Scientist: The target is the medium/long-chain acyl-CoA thioesterase YigI from Hyphomicrobiaceae.

Target sequence: MSNLTPDQERIVQRISNSFVRQAFVNTIGAELGDVDRGLVDIHLPRNRSLDQQYGFVHGGVLTALADAAAGYAALTVSSADKGVLTTELKVNFLRPASGDKLLAKGRVLKPGRTLSICTGDVFDIQDGVEKHVLTSLVTMMHVDGQTD

Starting antibody Fv: VH: EVQLQESGPSLVKPSQTLSLTCSVTGDSITYNRWSWIRKFPGNKLEYMGYIRSDGKARYHPSLKSRISITRDTSKNQYYLQLNSVTTEDTATYYCARSRYIYWGQGTSVTVSS VL: DIVLTQSPATLSVTPGDSVSLSCRASQSVSGYLHWYQQKSHESPRLLIKYATRRLSGIPSRFSGSGSGTDFTLSINSVETEDFGMYFCQQNLSFPYTFGGGTKLEIK

The predicted pose of the binder on its target:
């Protein structure tokens, strides 16, 4: 039998419902991973159509994954009547990405009433090795009138 | 509470098609990934494949030529079809939601003449 | 395919004992290793996700450790309700695979 509480299941359903409706992440082939309060992972299997000209995954794709994961993490701590929008995103690219898939880890660092501070970290998985390719600090604003 | 329940025949003859249904309550099958997993005699587990929230499926390579996973969103059900079965397909079949917190109770299928 | 080898195959214990179950991967799974319990006539239950993260509601006597290719599920002070099968599972590389299981039984 499942060990989820009703609150934990409500969070999972909320994030899953929102993810299905986000056209961009679905267009690139991303898949929702782990979901807990303040934590959302996104997986992206290797998709060569998203490469830059030297055969590495485009930096814009890495950035978008970090932003999406952080945003969804913030949504897990947002009241039911609010959505989230990114107001600030700072990234550092650490290594190029050319592996079998990407894993974006979104985490809430500091929840707030109006703003939440989150991290978005992207890892490239190659031959079973997880390499950190992007780190970011993301400010998410909790906004009225957006429900998922 | 999310619940999954497998249904279908318990006995299938060799060379026929095994068809199973997973009925889901407490969640919409359009929101998560939905999997089929089987357990052989001797406690060996095999991940057969999954269907995505957008309806696209991914299959274990060894089954790819004879497996199909589909869904009916109006019934909130998803399905396993396994063609050309042999006695080696005798197993308990489970449906499961992604992150594998929720599993069905399993349905035992015997393939035999 | 990534092969997961669990040992021992059977572990006989007395309630109150502390035990460790091993899962070894044929290549690195980068922490994408999960532990399940399956009792007789029940579905698998996820205990530990991503090698070390215990699910809410799982007793604190269960813990996971390891990375790369070598992983351990530890049960501190086994209770009678803990008997059953334990499986590891990887979901780094498709096809996803399970270990052969460890049976935890009463001595």

All structures and binding outcomes here are computed predictions, and none has been measured.

The first candidate changes D to E at position H:27 and S to T at position L:30, numbering sequentially along the heavy (H:) and light (L:) chains. H:D27 sits near the like-charged target E9, and L:S30 rests against target E130. Would this pair disrupt binding?

Colleague: Yes, predicted binding is severely disrupted. No reliable pose emerges, so I can't describe new contacts, and the pairing hides which mutation is responsible. The starting design remains the parent sequence.

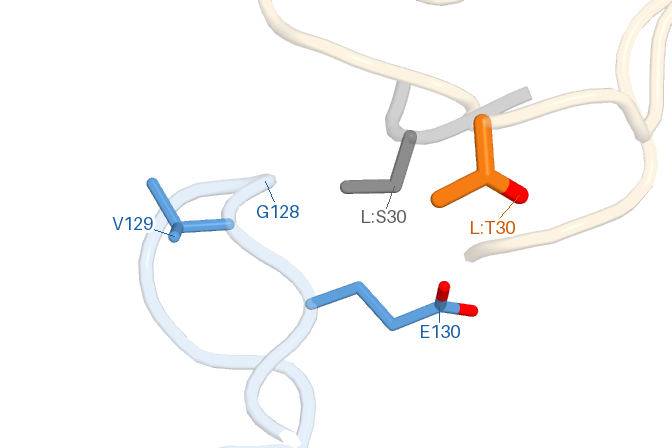
S to T at position L:30 near target G128, V129 and E130, with the old side chain gray, the new one orange and target residues blue. Dashes in these pictures mark polar contacts in a single prediction; the description keeps to bonds found in a majority of the models.

Scientist: H:S28, in CDR-H1, makes no lasting contact with the target. Does S to D at position H:28 enhance affinity over the parent sequence?

Colleague: Yes, predicted affinity is enhanced. H:D28 makes no lasting contact either, so the contacts don't explain the gain. The mutation joins the parent sequence.

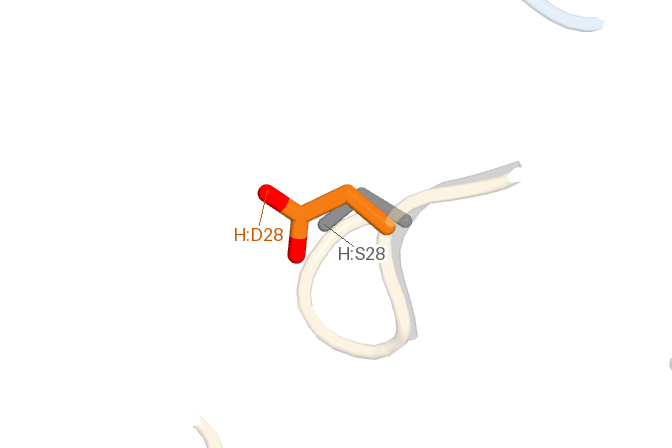
S to D at position H:28, with no target residue close enough to draw.

Scientist: In the same loop, H:Y31 lies against N17 and V20 on a target helix. Is the binder improved by Y to L at position H:31?

Colleague: It appears not; modelled binding worsens sharply, and the candidate has no dependable pose. With the rest of the loop unchanged, the smaller leucine may cover too little of that helix.

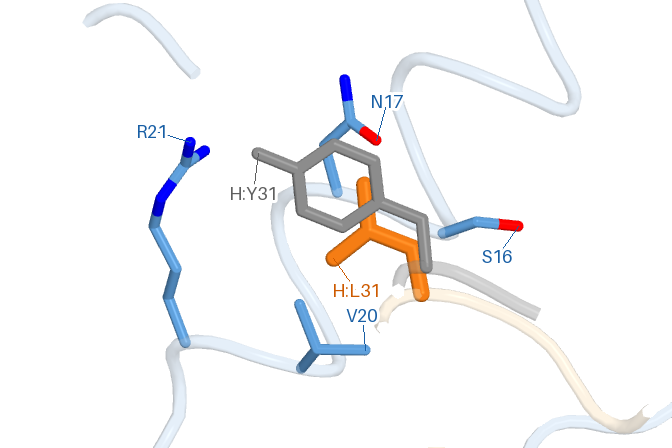
Y to L at position H:31, overlaid on the parent pose, with target S16, N17, V20 and R21.

Scientist: H:R99, in CDR-H3, hydrogen-bonds to target S16 and the backbone of target G33. True or false: R to P at position H:99 would favor binding.

Colleague: False; it is predicted to disfavor binding strongly, leaving the antibody's placement uncertain. Proline can't donate hydrogen bonds and restricts the backbone, so it may both remove an anchor and distort the loop.

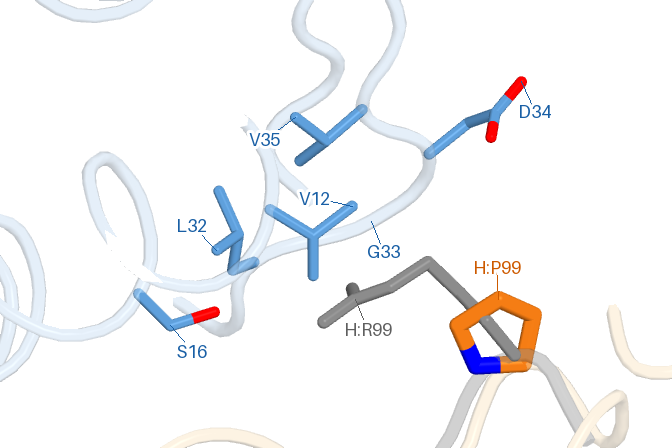
R to P at position H:99, overlaid on the parent pose, with target V12, S16 and L32 through V35.

Scientist: Take D to K at position H:27 together with Y to M at position H:31. H:D27 only grazes target Q13, while H:Y31 meets target N17 and V20. What's your verdict: a help, a hindrance or neither?

Colleague: A major hindrance in the prediction, with no trustworthy pose. Losing the aromatic ring or reversing the charge could each matter, but this candidate can't separate them.

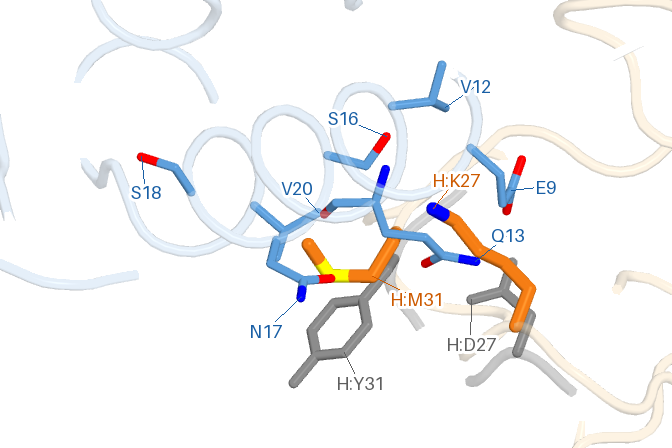
D to K at position H:27 and Y to M at position H:31, overlaid on the parent pose, with target residues including E9, Q13, N17 and V20.

Scientist: L:Y50, in CDR-L2, leans on target D34. How would you tag Y to N at position L:50: better, worse or tie?

Colleague: Worse, by a wide computed margin, and the complex has no settled arrangement. Asparagine is probably too short to replace the broad surface that tyrosine lays against this target strand.

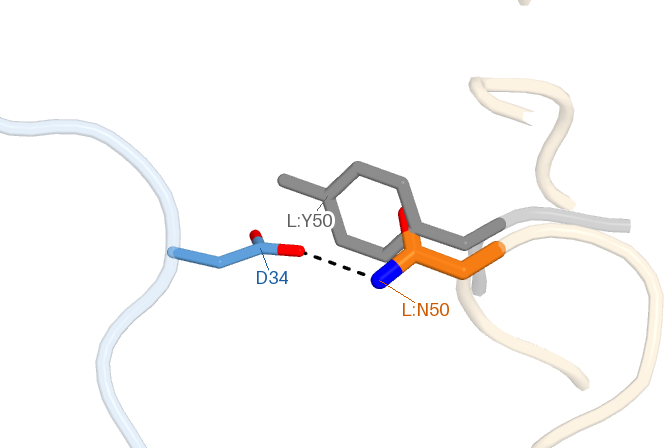
Y to N at position L:50, beside target D34.

Scientist: In the current parent sequence, L:S30 of CDR-L1 both touches target E130 and hydrogen-bonds to it. Would S to T at position L:30, on its own, disrupt binding?

Colleague: Yes, binding is predicted to weaken. L:T30 still touches E130 but loses the hydrogen bond, perhaps because the added methyl group turns the hydroxyl away. The larger loss in the first candidate suggests that H:E27 also hurt there, although the parent sequences differ.

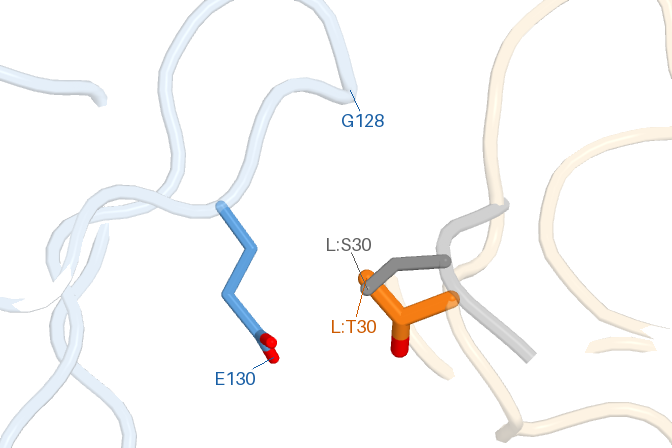
S to T at position L:30, beside target G128 and E130.

Scientist: What about replacing that same partner of target E130 with a positive residue? Does S to R at position L:30 give enhanced affinity?

Colleague: No, expected affinity is greatly diminished, and there's no credible pose in which to look for a salt bridge. Together with the threonine result, this suggests the site needs a small, well-placed hydroxyl more than an opposite charge.

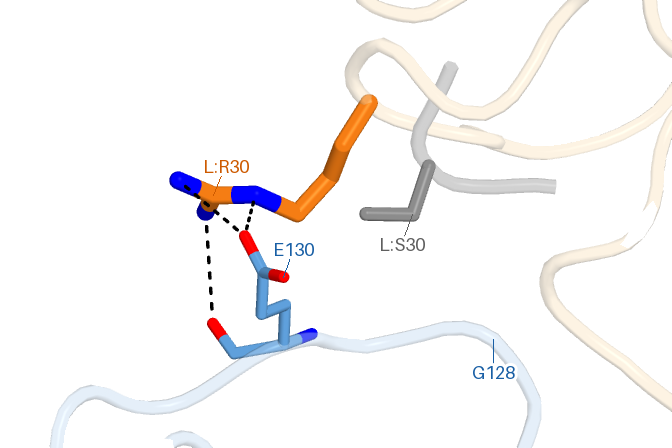
S to R at position L:30, beside target G128 and E130.

Scientist: Back to H:R99 and its hydrogen bonds to target S16 and G33. Does R to Y at position H:99 improve the binder?

Colleague: It appears not; computed binding falls steeply, and no clear pose remains. Tyrosine lacks proline's backbone restriction and still fails, which points to arginine's reach, charge or multiple hydrogen-bond donors as what matters.

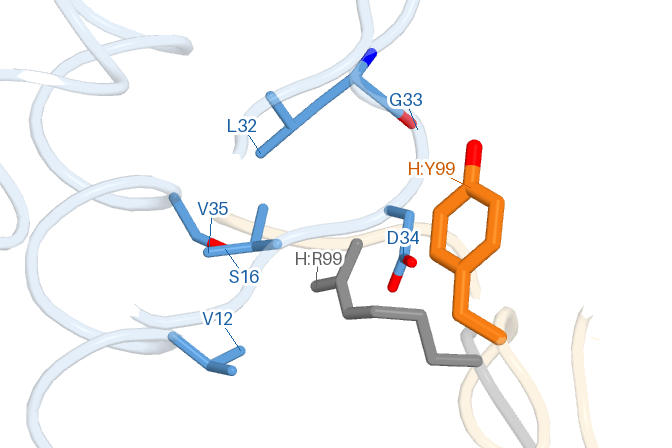
R to Y at position H:99, overlaid on the parent pose, with target V12, S16 and L32 through V35.

Scientist: Y to F at position H:31 removes only the hydroxyl from the ring that meets target N17 and V20. True or false: this would favor binding.

Colleague: False; the prediction strongly disfavors it and can't place the antibody with confidence. The hydroxyl seems important in this version of the loop, though the parent's packing contacts don't explain why.

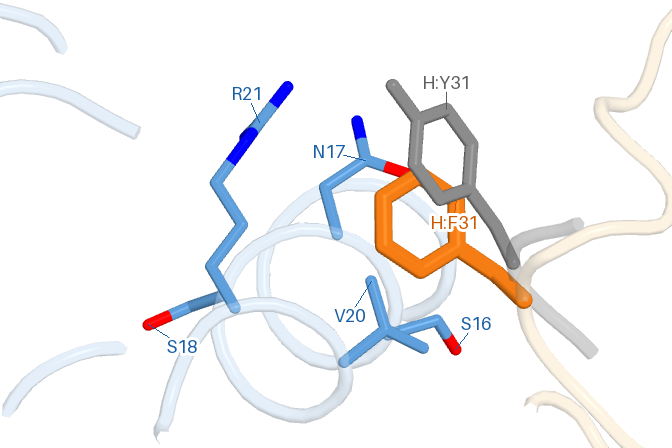
Y to F at position H:31, overlaid on the parent pose, with target S16, N17, S18, V20 and R21.

Scientist: L:R53, in CDR-L2, forms salt bridges with target D34 and D36. Is R to S at position L:53 a help, a hindrance or neither?

Colleague: A large hindrance to predicted binding, with no convincing pose. Serine is short and neutral, so it presumably can't engage the two carboxylates as arginine does.

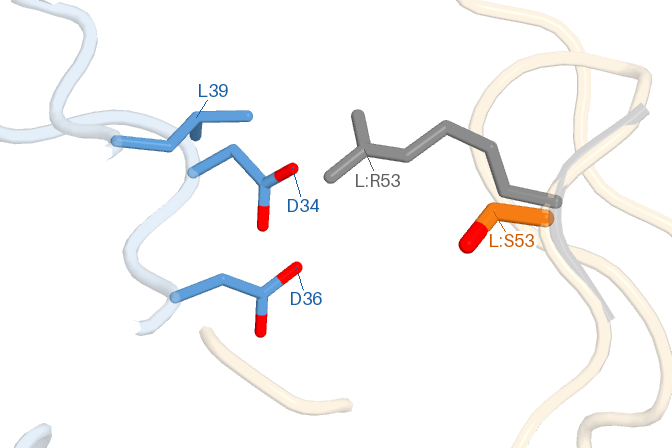
R to S at position L:53, overlaid on the parent pose, with target D34, D36 and L39.

Scientist: L:Y32, in CDR-L1, sits against L103 on a target strand. Tag Y to I at position L:32 as better, worse or tie.

Colleague: Much worse, as modelled, and the pose is unresolved. Isoleucine is hydrophobic, but its short, branched shape probably can't cover that leucine the way a flat ring does. The parent sequence still carries only the H:D28 mutation.

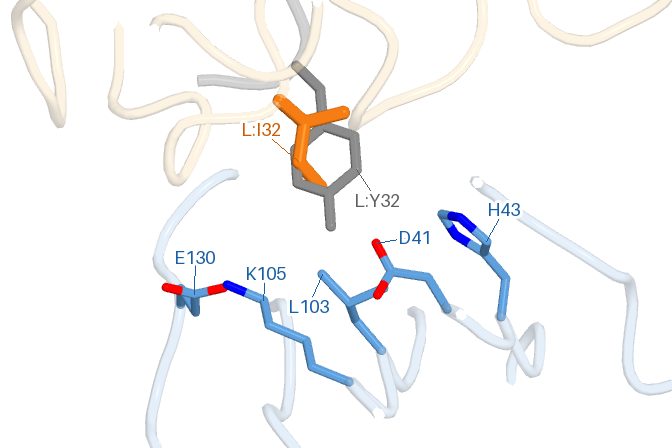
Y to I at position L:32, with target D41, H43, L103, K105 and E130.

Scientist: Now combine Y to L at position H:31 with N to F at position H:32. H:Y31 contacts target N17 and V20, and H:N32 hydrogen-bonds to target S16. Would these disrupt binding?

Colleague: No, they enhance predicted binding, and both enter the parent sequence. H:L31 keeps only the N17 contact, while H:F32 spreads over target V12, Q13 and S16 in place of the hydrogen bond. Since H:L31 alone is very unfavorable, the phenylalanine makes the difference, plausibly by giving the loop a new aromatic hold on the helix. Whether it would help without the leucine is untested.

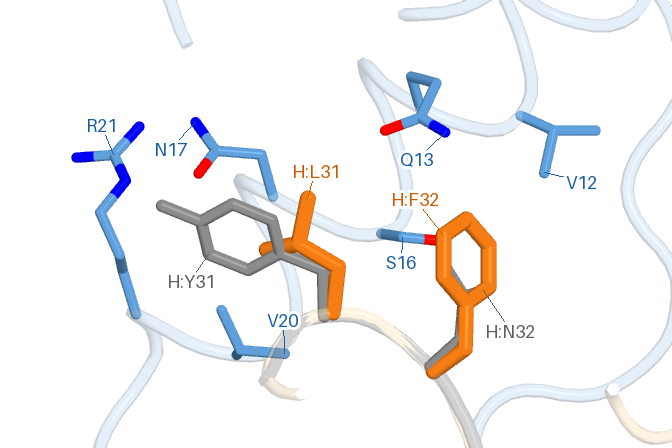
Y to L at position H:31 and N to F at position H:32, with target V12, Q13, S16, N17, V20 and R21.

Scientist: Next along CDR-H1, H:R33 makes a salt bridge with target E31. Does R to M at position H:33 enhance affinity over this new parent sequence?

Colleague: Yes, computed affinity is enhanced, and the mutation is carried forward. H:M33 nestles against E31 without a charge pair. Binder residues H:Y50 and H:R52 also engage that glutamate, so a second positive charge may add little while being costly to strip of water.

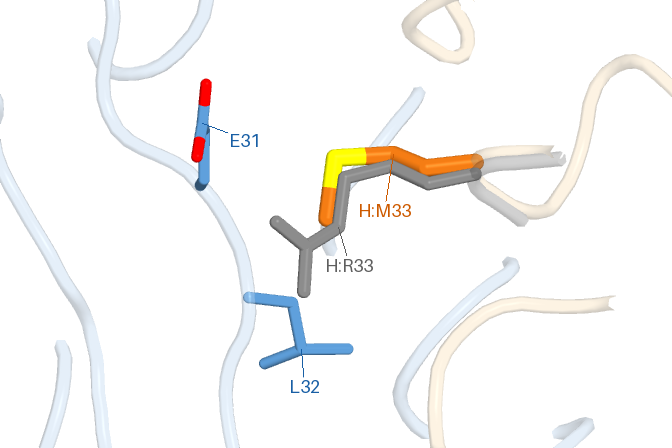
R to M at position H:33, beside target E31 and L32.

Scientist: H:S53 in CDR-H2 just brushes target V20, and H:I101 in CDR-H3 rests on target L4. Is the binder improved by S to Y at position H:53 plus I to A at position H:101?

Colleague: It appears not; predicted binding is about the same, although the pose changes. H:Y53 lies against target R46, N47, R48 and D51, hydrogen-bonding to R46 and D51, while H:A101 has no stable contact. Gains and losses may cancel, but neither mutation can be judged alone. The parent sequence stays as it is.

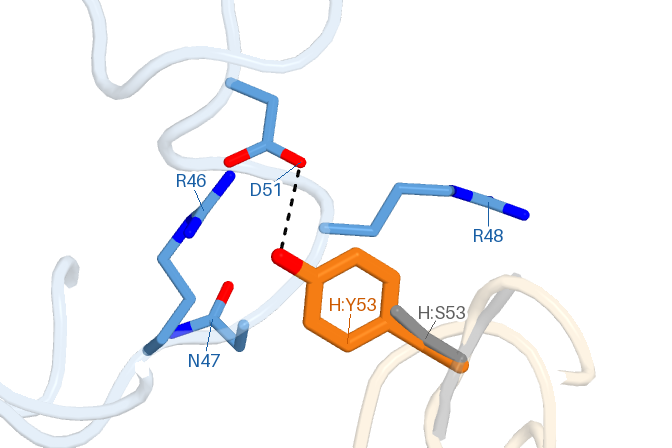
S to Y at position H:53, with the old binder overlaid on the new pose beside target R46, N47, R48 and D51.

Scientist: H:M33 presses against target E31. True or false: M to K at position H:33 would favor binding.

Colleague: False; it is expected to disfavor binding, even though H:K33 forms a salt bridge with E31. Both positive residues tried here trail methionine, which supports the idea that nonpolar packing suits this spot better than another charge. H:M33 stays.

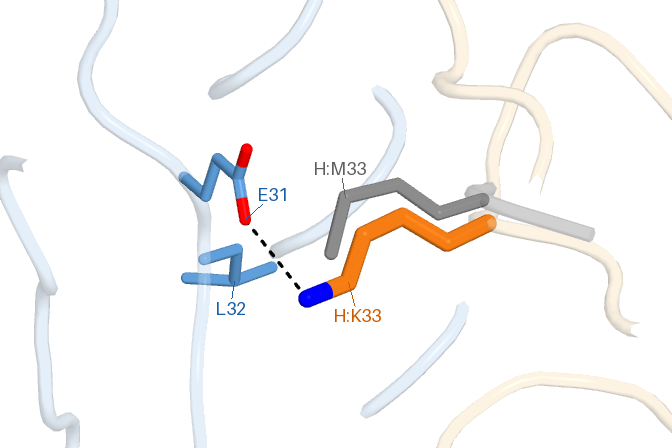
M to K at position H:33, beside target E31 and L32.

Scientist: L:V29, in CDR-L1, makes only glancing contact with target G128. Your verdict on V to I at position L:29: a help, a hindrance or neither?

Colleague: Neither, really, in the prediction. L:I29 still only skims G128. Nearby, L:Q27 gains a hydrogen bond to the backbone of target D127, while L:S28 loses its packing against target G128, and L:Y32 against target H43. These shifts may offset each other, and the mutation isn't kept.

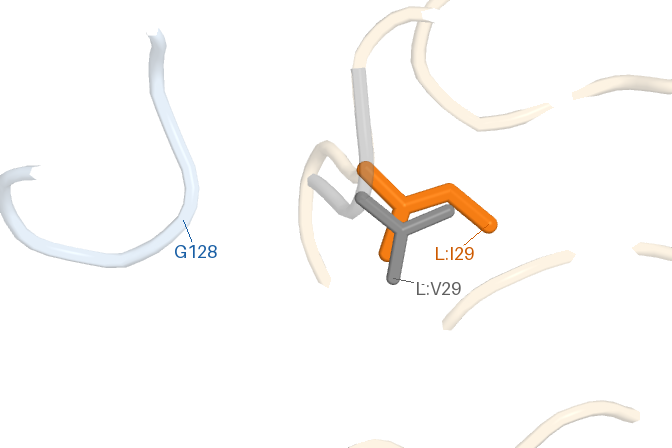
V to I at position L:29, beside target G128.

Scientist: Which design comes out best overall?

Colleague: The one carrying H:D28, H:L31, H:F32 and H:M33, all in CDR-H1. It is predicted to bind far better than the starting design, with a confidently modelled interface.

Its sequence: VH: EVQLQESGPSLVKPSQTLSLTCSVTGDDITLFMWSWIRKFPGNKLEYMGYIRSDGKARYHPSLKSRISITRDTSKNQYYLQLNSVTTEDTATYYCARSRYIYWGQGTSVTVSS VL: DIVLTQSPATLSVTPGDSVSLSCRASQSVSGYLHWYQQKSHESPRLLIKYATRRLSGIPSRFSGSGSGTDFTLSINSVETEDFGMYFCQQNLSFPYTFGGGTKLEIK

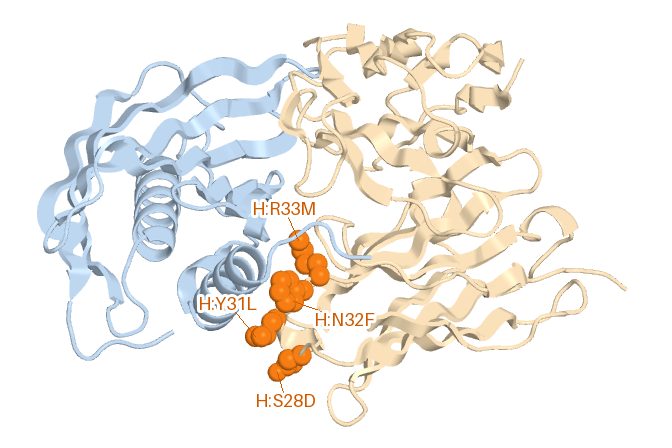
The whole final complex, with the target pale blue, the binder pale orange and side chains that differ from the start as orange spheres.

Scientist: So what does this target want from a binder?

Colleague: The predictions favor nonpolar packing from CDR-H1 alongside charged and hydrogen-bonding anchors. Against the target helix from V12 to V20, that means an aromatic ring, best supplied here by H:F32 paired with H:L31. At target E31, they favor neutral H:M33, with H:Y50 and H:R52 providing the polar contacts. H:D28 also helps, for no evident contact reason.

They favor keeping arginine at H:99, which bonds to the backbone of target L32 and G33, and at L:53, which joins L:K49 at target D34 and D36. The light chain also does best with broad tyrosine rings at L:32 and L:50 and a small serine at L:30. H:R97 and H:Y102 hold target E9, though no candidate tests them.

The predictions argue against shrinking those tyrosines, replacing H:R99 or L:R53, enlarging L:S30, putting a positive charge at H:33, or giving up H:Y31 without a ring at H:32. A nearby acidic residue on the target isn't enough reason to add a positive charge.